Which part of the target does this binder cover? It is a patch built from the loop running G-Y-P-Y-G-K near the start of the chain, several helix residues, and a loop near the far end. The target is phosphoglycerate mutase from Candidatus Woesebacteria, a member of an enzyme family best known for its role in glycolysis, and the binder is a nanobody. No measured affinities support what follows: structures and outcomes alike are computed.

Target sequence: MIFYLFRHGDTYCSKYGYPYGKQIESAEIIHDGVSQAKEIAAKLDKEEVGVIYSSPIKRCVQTVEIIKKEVPAIEVVFSQRLEEEKVSRGLENLKDLTQRIKAFLDEIKTVESEKVGVCSHGWPLAVIIAILKKRNILKFDLSNYPKCGELVLIDTE

Starting nanobody: QVQLVESGGGSVQAGGSLRLSCAASGSTFPILTYGWFRQAPGKEREGVAALNLIDGKTYYADSVKGRFTVSLDNAKNTVYLQMNSLKPEDTALYYCAAYHEPVYGPRHPDDAYYWGQGTQVTVSA

The two are predicted to dock like this:
């Protein structure tokens, strides 16, 4: 299976480096984020990716809606397991985050698709990258923290 | 939970230097940004410096730019604030802060998730 990993398009917070705070669920992508989503859509279309699994958080929804508009044949499936980390809010710990990401990966291993897109946030994607590269998440390599507009490709076979 | 412990404060004459340390412990979830803040008597806490570990960039308030330098010792999980050419206006209680998010530039105190208890810096004329 080949994974095509990407964050939502840029928001004001991600572009200018602000914590989301109270806007963690409501923050919207900005004009640069729209352009990023269109560029990702073109790459996914060229690679013939047929499905995207996405976080249901607003900035991810907006990103995959743009991609769906650019490439109508792509199926979008939402998963709450792909939501942003809740460790900073005291609603989960690193073990809980890792477990929900492992559960997501175990679920999609049963699908027949050879190429899967994943739209999520910085920390869930960093955990996915660590798991797929067989790295210790406790010794997290900061190069695994993806940027908005970046498409990270991981071939597991 | 992240615990932050500042040290290295003290008294110095104007034009002198001090090096503050902030040791981070207790978290299994990585820190992506360290911040330094200060609070002078009777004033609000203000952002002084930040170190973003994702891009490796350092950021400074205009009032300290060129005089202060932030750095990290990854092996010790300790961030430093080197303060040179100190002025009486730099007299304050200095705080370390940490974020699980990339942050660009010094921020308002409301934005930090974790705080140390502070270390006093006093600069005499």
């Amino acid at each position: 299976m080949i994974f095509y990993l990407f964050r939502h398009g840029d928001t004001y917070c991600s572009k200018y480096g602000y914590p989301y705070g109270k806007q963690i669920e409501s923050a919207e992508i900005i004009h640069d984020g729209v352009s990023q989503a269109k560029e990702i859509a073109a790459k996914l279309d060229k690679e013939e990716v047929g499905v995207i699994y996405s976080s249901p958080i607003k900035r991810c929804v907006q990103t995959v809606e743009i991609i769906k508009k650019e490439v109508p044949a792509i199926e979008v499936v939402f998963s709450q397991r792909l939501e942003e980390e809740k460790v900073s809010r005291g609603l989960e710990n690193l073990k809980d985050l890792t477990q929900r990401i492992k559960a997501f990966l175990d679920e999609i291993k049963t699908v027949e698709s050879e190429k899967v897109g994943v739209c999520s946030h910085g920390w869930p994607l960093a955990v996915i990258i660590a798991i797929l590269k067989k790295r210790n998440i406790l010794k997290f390599d900061l190069s695994n923290y993806p940027k908005c507009g970046e498409l990270v490709l991981i071939d597991t076979e | 939970q992240v615990q932050l412990v500042e040290s290295g404060g003290g008294s110095v004459q104007a034009g002198g230097s001090l090096r503050l340390s902030c040791a981070a412990s207790g978290s299994t979830f990585p820190i992506l940004t360290y911040g330094w803040f200060r609070q002078a008597p009777g004033k609000e806490r203000e952002g002084v410096a930040a170190l973003n570990l994702i891009d490796g960039k350092t950021y400074y308030a205009d009032s300290v730019k060129g005089r202060f330098t932030v750095s990290l010792d990854n092996a010790k999980n300790t961030v430093y604030l080197q303060m040179n050419s100190l002025k009486p206006e730099d007299t304050a209680l200095y705080y370390c802060a940490a974020y699980h998010e990339p942050v660009y530039g010094p921020r308002h105190p409301d934005d930090a998730y974790y705080w140390g208890q502070g270390t006093q810096v006093t600069v005499s004329a």

How does the starting design hold on? Residues are numbered sequentially along each chain shown. In the model, the binder's CDR1 and CDR2 meet a greasy area around the target's W123, L142 and Y145, while CDR3 lies along the target's loop from Y16 to Y20.

## F29R/Y99H

How do F29R in CDR1 and Y99H in CDR3 alter the way the binder recognises the target? F29 packs against the target's E85, V87, L94, L97 and W123, and Y99 against its P19. Predicted recognition worsens greatly, and the running best stays as it is. Neither new side chain is placed with confidence. A likely reason is that charged R29 suits a mostly greasy pocket poorly, though the pair can't be separated.

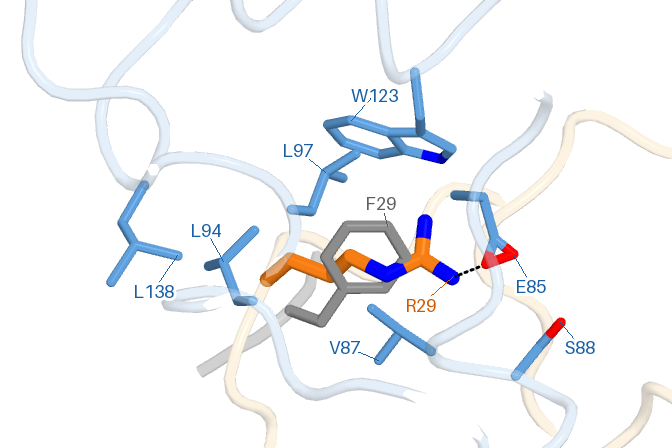
F29R, with the old side chain in gray, the new one in orange and the target's residues, including E85, L94, L97 and W123, in blue. Throughout, dashed lines are the polar contacts of just the one model drawn; some don't hold up in repeat predictions, and the text doesn't count them.

## R107N/D111W

In which direction does R107N/D111W, both in CDR3, push binding? R107 hydrogen-bonds to the backbone of the target's Y16 and G17 and to Y18, while D111 packs on P19. The predicted direction is downward, so neither substitution is kept. W111 touches Y18 and P19, but N107 makes no steady contact, and the binder's E101 loses P19 and nears the like-charged E84 and E85. Shorter N107 probably cannot replace the arginine's bonds.

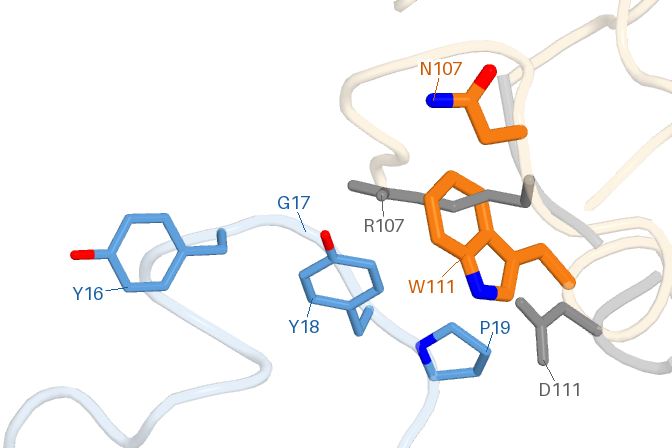
R107N and D111W beside the target's Y16, G17, Y18 and P19.

## T28I/Y99K

What does T28I/Y99K do to the binding of the binder? T28, in CDR1, only grazes the target's L94 and L138; Y99, in CDR3, packs on P19. Together the substitutions are predicted to impair binding severely, and the running best stands. The model is unsure where either new side chain goes. Lysine has no aromatic ring to lay against P19, which may contribute.

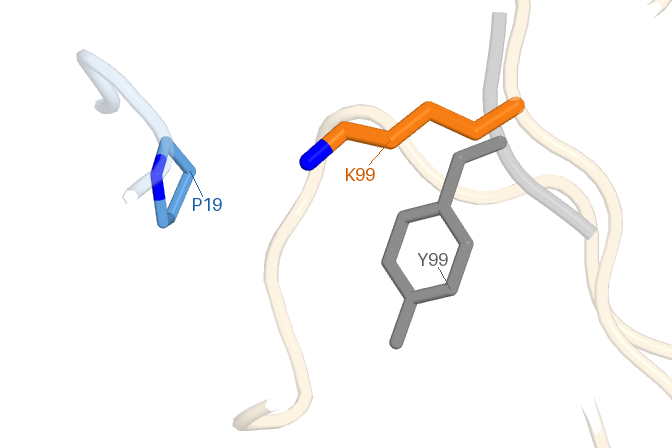
Y99K beside the target's P19.

## F29H/Y113I

Does F29H/Y113I make the binder bind the target better? F29 fills the CDR1 contact with the target's E85, V87, L94, L97 and W123, and Y113, in CDR3, packs on S88. No: it is expected to bind much worse, and is set aside. Neither replacement has a reliable position. Histidine keeps a ring but is more polar than phenylalanine, a plausible handicap here.

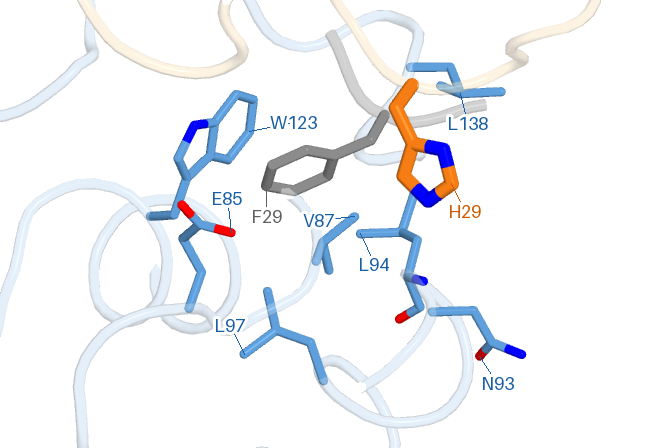
F29H among target residues including E85, V87, L94, L97 and W123.

## L32W

Might the L32W variant be expected to bind the target more poorly? L32, in CDR1, packs on the target's W123 and Y145. Yes, much poorer binding is predicted, and since this substitution is alone, the loss belongs to it. The running best keeps L32. W32 has no trustworthy pose; its greater bulk may simply not fit the space leucine occupies.

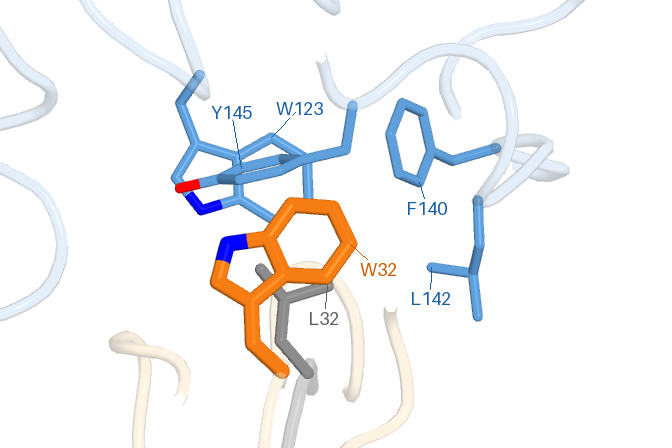
L32W, laid onto the earlier design's pose, near the target's W123, F140, L142 and Y145.

## P102Y/R107H

How does P102Y/R107H, within CDR3, alter the way the binder recognises the target? P102 packs on the target's Y145, and R107 bonds to the backbone of Y16 and G17 and to Y18. Recognition is predicted to worsen, so both original residues remain. Neither new side chain is confidently positioned. Histidine is shorter than arginine and probably cannot make the same set of bonds, but P102Y may share the blame.

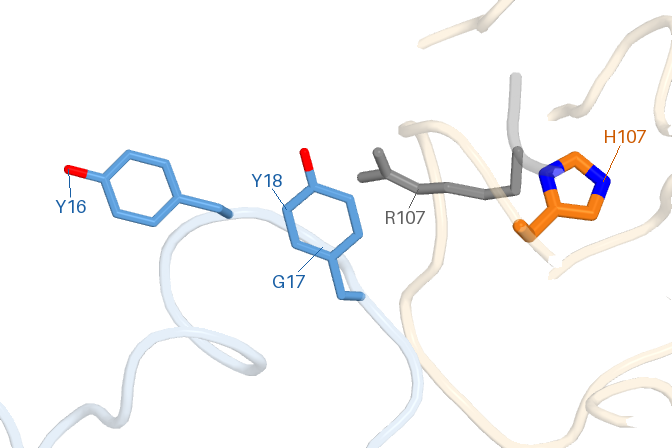
R107H beside the target's Y16, G17 and Y18.

## L32T/P102M

In which direction does L32T/P102M push binding? L32, in CDR1, packs on the target's W123 and Y145, and P102, in CDR3, also touches Y145. Sharply downward, by prediction, and the running best is unchanged. The new contacts cannot be read with confidence. Threonine is smaller and more polar than leucine, so it probably offers less greasy surface, although P102M could matter too.

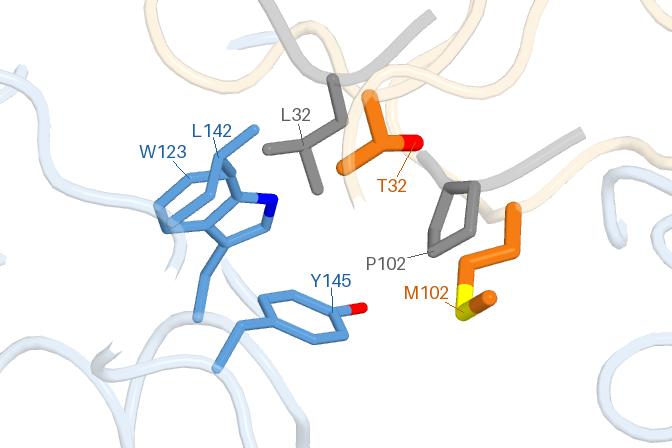
L32T and P102M near the target's W123, L142 and Y145.

## V103F/Y104D

What does V103F/Y104D do to the binding of the binder? These CDR3 neighbours meet the target's loop: V103 packs on P19, and Y104 on K15, Y16 and G17, with a backbone-to-backbone hydrogen bond to G17. The pair is predicted to impair binding, and is not carried forward. Neither new residue is placed reliably. Aspartate lacks tyrosine's large ring, which may cost packing, but V103F is not tested apart.

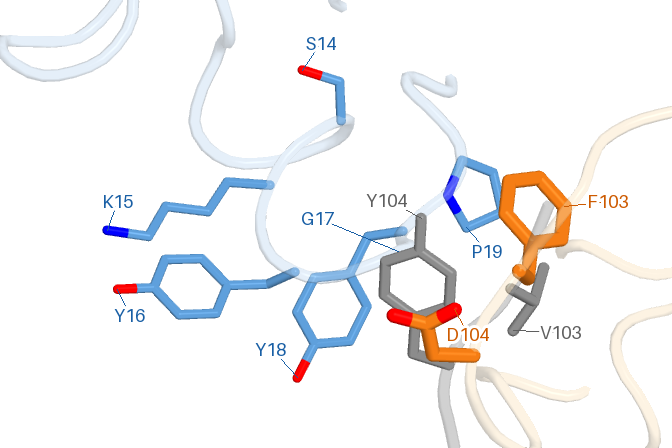
V103F and Y104D beside target residues including K15, Y16, G17 and P19.

## L53Y

Does L53Y make the binder bind the target better? L53, in CDR2, packs on the target's L142. No, it is predicted to bind worse, and L53 stays. Y53 merely grazes L142, while the binder's L32 picks up a contact with F140 that evidently doesn't compensate. Tyrosine's polar hydroxyl may suit this greasy contact less well than leucine.

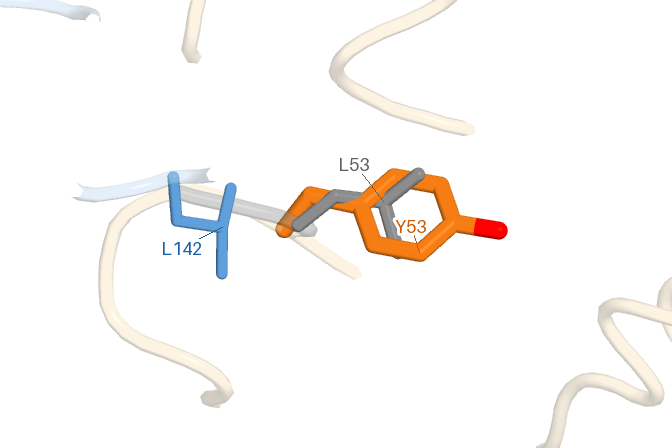
L53Y beside the target's L142.

## P30M

Might the P30M variant be expected to bind the target more poorly? P30, in CDR1, packs only on the target's W123. No; it is predicted to bind better, and M30 enters the running best. M30 packs on E85, V87, L97 and W123, and its backbone hydrogen-bonds to W123. The binder's F29 gives up E85, V87 and L97 but gains L138, L32 adds L142, and H100 bonds to E85. Methionine's longer, greasy side chain probably reaches more of the pocket.

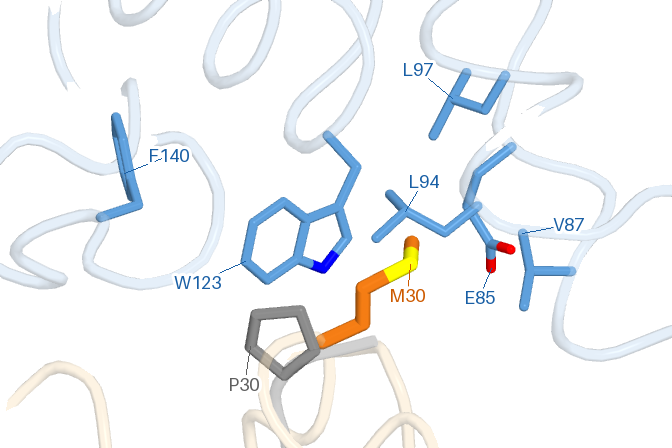
P30M among target residues including E85, V87, L97 and W123.

## G105Q/Y113H

How does G105Q/Y113H, in CDR3, alter the way the binder recognises the target? G105 has no steady contact, and Y113 packs on the target's S88. Recognition is predicted to improve, and both substitutions join P30M in the running best. Q105 packs on and hydrogen-bonds to Y18, and pairs backbone to backbone with G17. H113 still packs on S88. The binder's R107 loses its bonds to the backbone of Y16 and G17, keeping only packing on Y18. Q105's polar side chain may make up for that, but Y113H could also contribute.

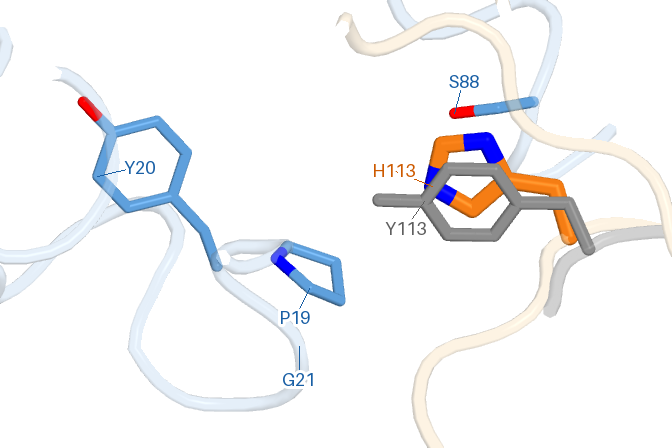
Y113H near the target's P19, Y20, G21 and S88.

## L32I/R107Y

In which direction does L32I/R107Y push binding? L32 now packs on the target's W123, L142 and Y145, and R107 on Y18. Nowhere much: binding is predicted to stay about the same, and the running best is retained. I32 keeps W123 and Y145 but drops L142; Y107 still packs on Y18. Isoleucine is as greasy as leucine and similar in size, which may explain the tolerance.

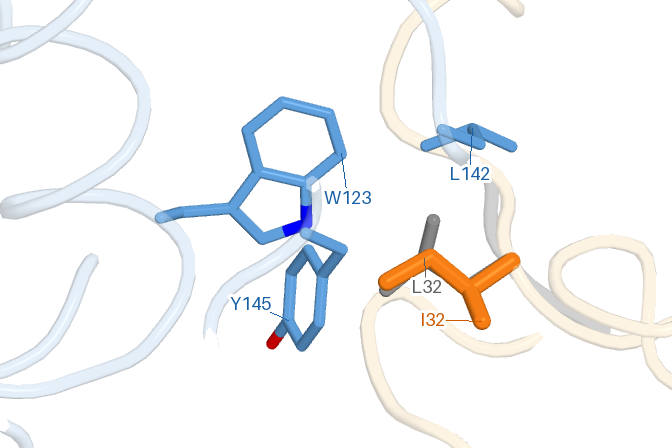
L32I beside the target's W123, L142 and Y145.

## I54L/V103I

What does I54L/V103I do to the binding of the binder? I54, in CDR2, packs on the target's Y145, and V103, in CDR3, on P19. The pair is predicted to leave binding about unchanged, so it is not adopted. L54 adds L142, and I103 reaches G17 and Y18 as well as P19. These extra contacts bring no clear predicted gain, and the model doesn't show why.

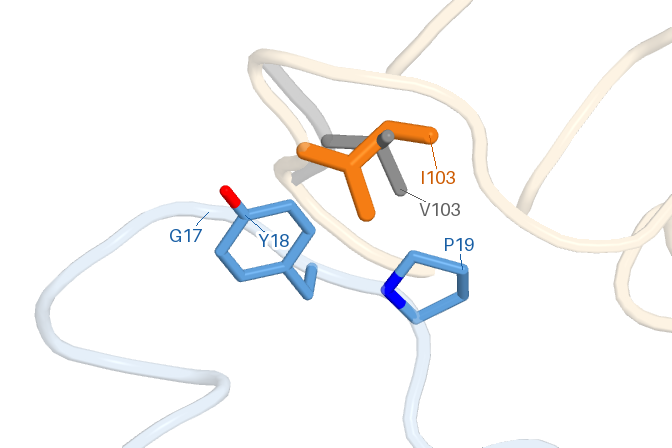
V103I beside the target's G17, Y18 and P19.

## Q105W

Does Q105W make the binder bind the target better? Q105, in CDR3, packs on and hydrogen-bonds to the target's Y18, with a backbone pairing to G17. No, predicted binding stays about the same, and Q105 remains. W105 keeps the G17 pairing and the packing on Y18, and its side chain bonds to the backbone of Y16 instead. One polar contact seems to stand in for another.

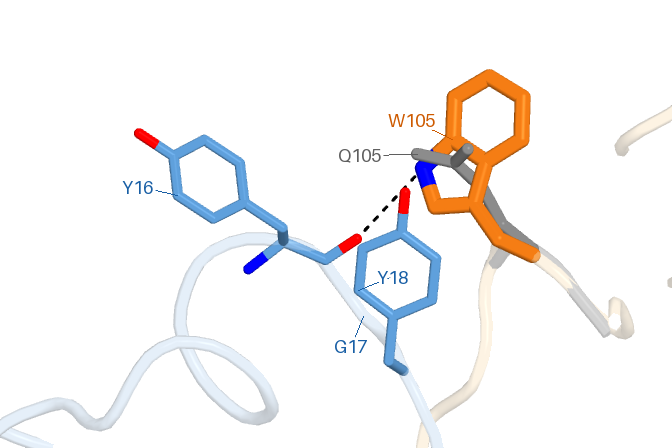
Q105W beside the target's Y16, G17 and Y18.

## Y99R/V103T

Might the Y99R/V103T variant be expected to bind the target more poorly? Both CDR3 residues pack on the target's P19. Yes, far poorer binding is predicted, and neither change is kept. R99 still touches P19, and T103 bonds to the backbone of G17, but the binder's E101 loses P19 and its bond to the backbone of Y20, and D111 loses G21. Arginine's lack of an aromatic ring may weaken the P19 contact, though V103T is a possible cause too.

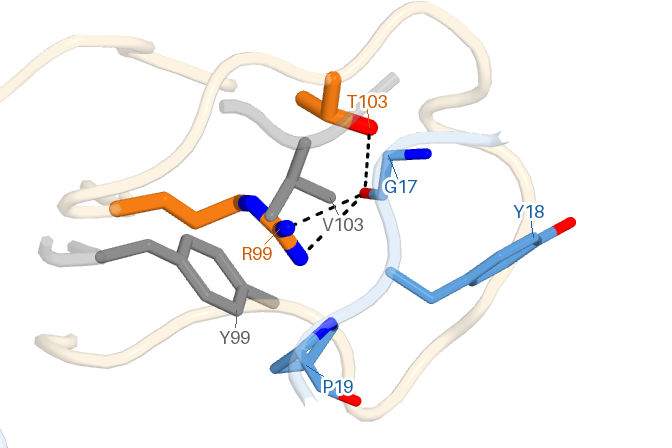
Y99R and V103T beside the target's G17, Y18 and P19.

## V103I/P109S

How does V103I/P109S, in CDR3, alter the way the binder recognises the target? V103 packs on the target's P19; P109 has no steady contact. Recognition is predicted to improve, and both substitutions are carried forward. I103 packs on G17, Y18 and P19, S109 still touches nothing steadily, and the binder's F29 gains F140. Isoleucine's extra size may help, but the same substitution beside I54L brings no clear gain, so the cause stays open.

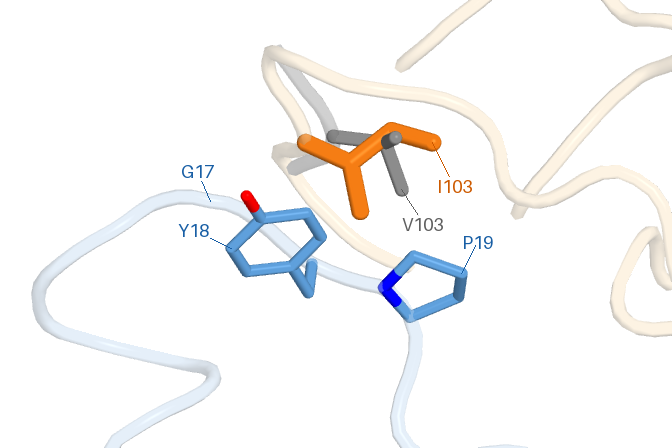
V103I beside the target's G17, Y18 and P19.

## M30Y/Y114M

In which direction does M30Y/Y114M push binding? M30, in CDR1, packs on the target's E85, V87 and W123, with a backbone bond to W123; Y114, in CDR3, only brushes V87 and S88. Steeply downward, by prediction, and M30 stays. Y30 bonds to E85 and packs on E85, V87, L94 and W123, yet the binder's F29 loses W123, L32 loses L142 and H100 loses its bond to E85. Tyrosine's bulk may disturb these neighbours, though Y114M may also play a part.

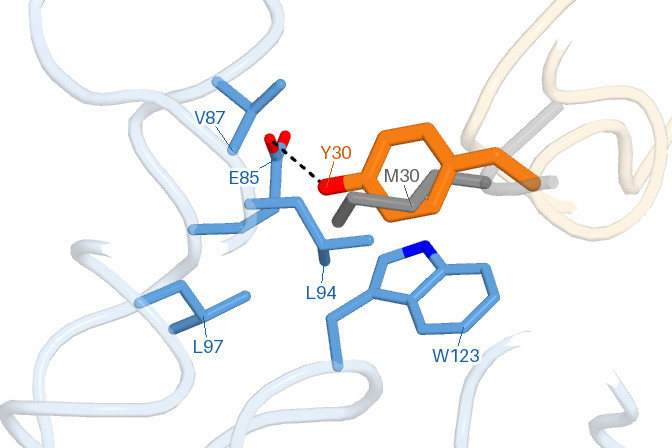
M30Y among the target's E85, V87, L94, L97 and W123.

## D111E

What does D111E do to the binding of the binder? D111, in CDR3, packs on the target's P19 and G21. It is predicted to leave binding about unchanged, and D111 is retained. E111 only skims P19. The charge is the same, and the packing it gives up apparently counts for little.

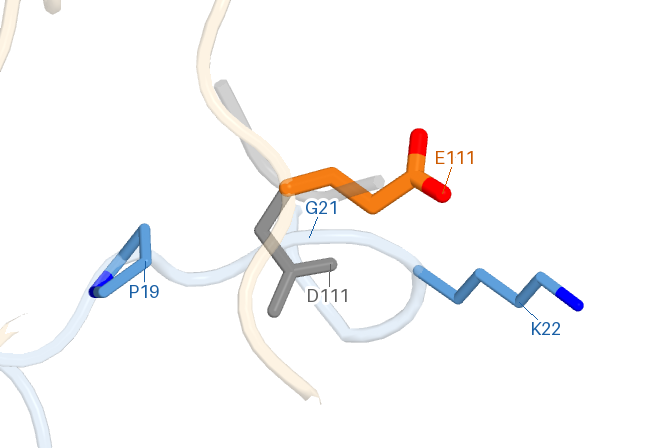
D111E near the target's P19, G21 and K22.

## The overall best

Which design finishes on top? It is the one carrying P30M, G105Q, Y113H, V103I and P109S, predicted to bind far better than the starting nanobody.

Final sequence: QVQLVESGGGSVQAGGSLRLSCAASGSTFMILTYGWFRQAPGKEREGVAALNLIDGKTYYADSVKGRFTVSLDNAKNTVYLQMNSLKPEDTALYYCAAYHEPIYQPRHSDDAHYWGQGTQVTVSA

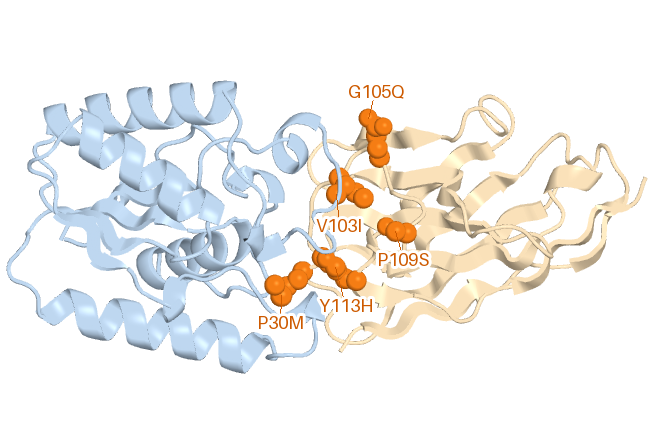
The whole final complex, with the target in pale blue, the binder in pale orange and the side chains that differ from the start as orange spheres.

## What this target wants from a binder

Where do the predictions place the weight? Much of it falls on CDR1. Position 29 favors a greasy aromatic: F29 meets the target's W123, I137, L138 and F140 in the final model, and both arginine and histidine coincide with large losses, each alongside another change. Position 30 favors methionine over proline; tyrosine there fares badly, but only together with Y114M. Position 32 wants a mid-sized greasy residue. Tryptophan alone is heavily penalised, threonine fails in company, and isoleucine appears tolerated. In CDR2, leucine at 53 is preferred to tyrosine.

What suits the target's loop from Y16 to G21? Tyrosine at 99 looks worth keeping, since histidine, lysine and arginine all accompany large losses, though never alone. A greasy valine or isoleucine seems suitable at 103, and a side chain that can both pack and hydrogen-bond at 105, where glutamine and tryptophan score alike. Arginine at 107 seems to matter most while it holds the loop's backbone; after those bonds are gone, tyrosine is tolerated.

What should be avoided? The predictions disfavor polar or charged replacements in the greasy CDR1 contact, and oversized ones at 32. They also warn against counting contacts alone: M30Y gains some and still falls, while D111E loses some and holds steady.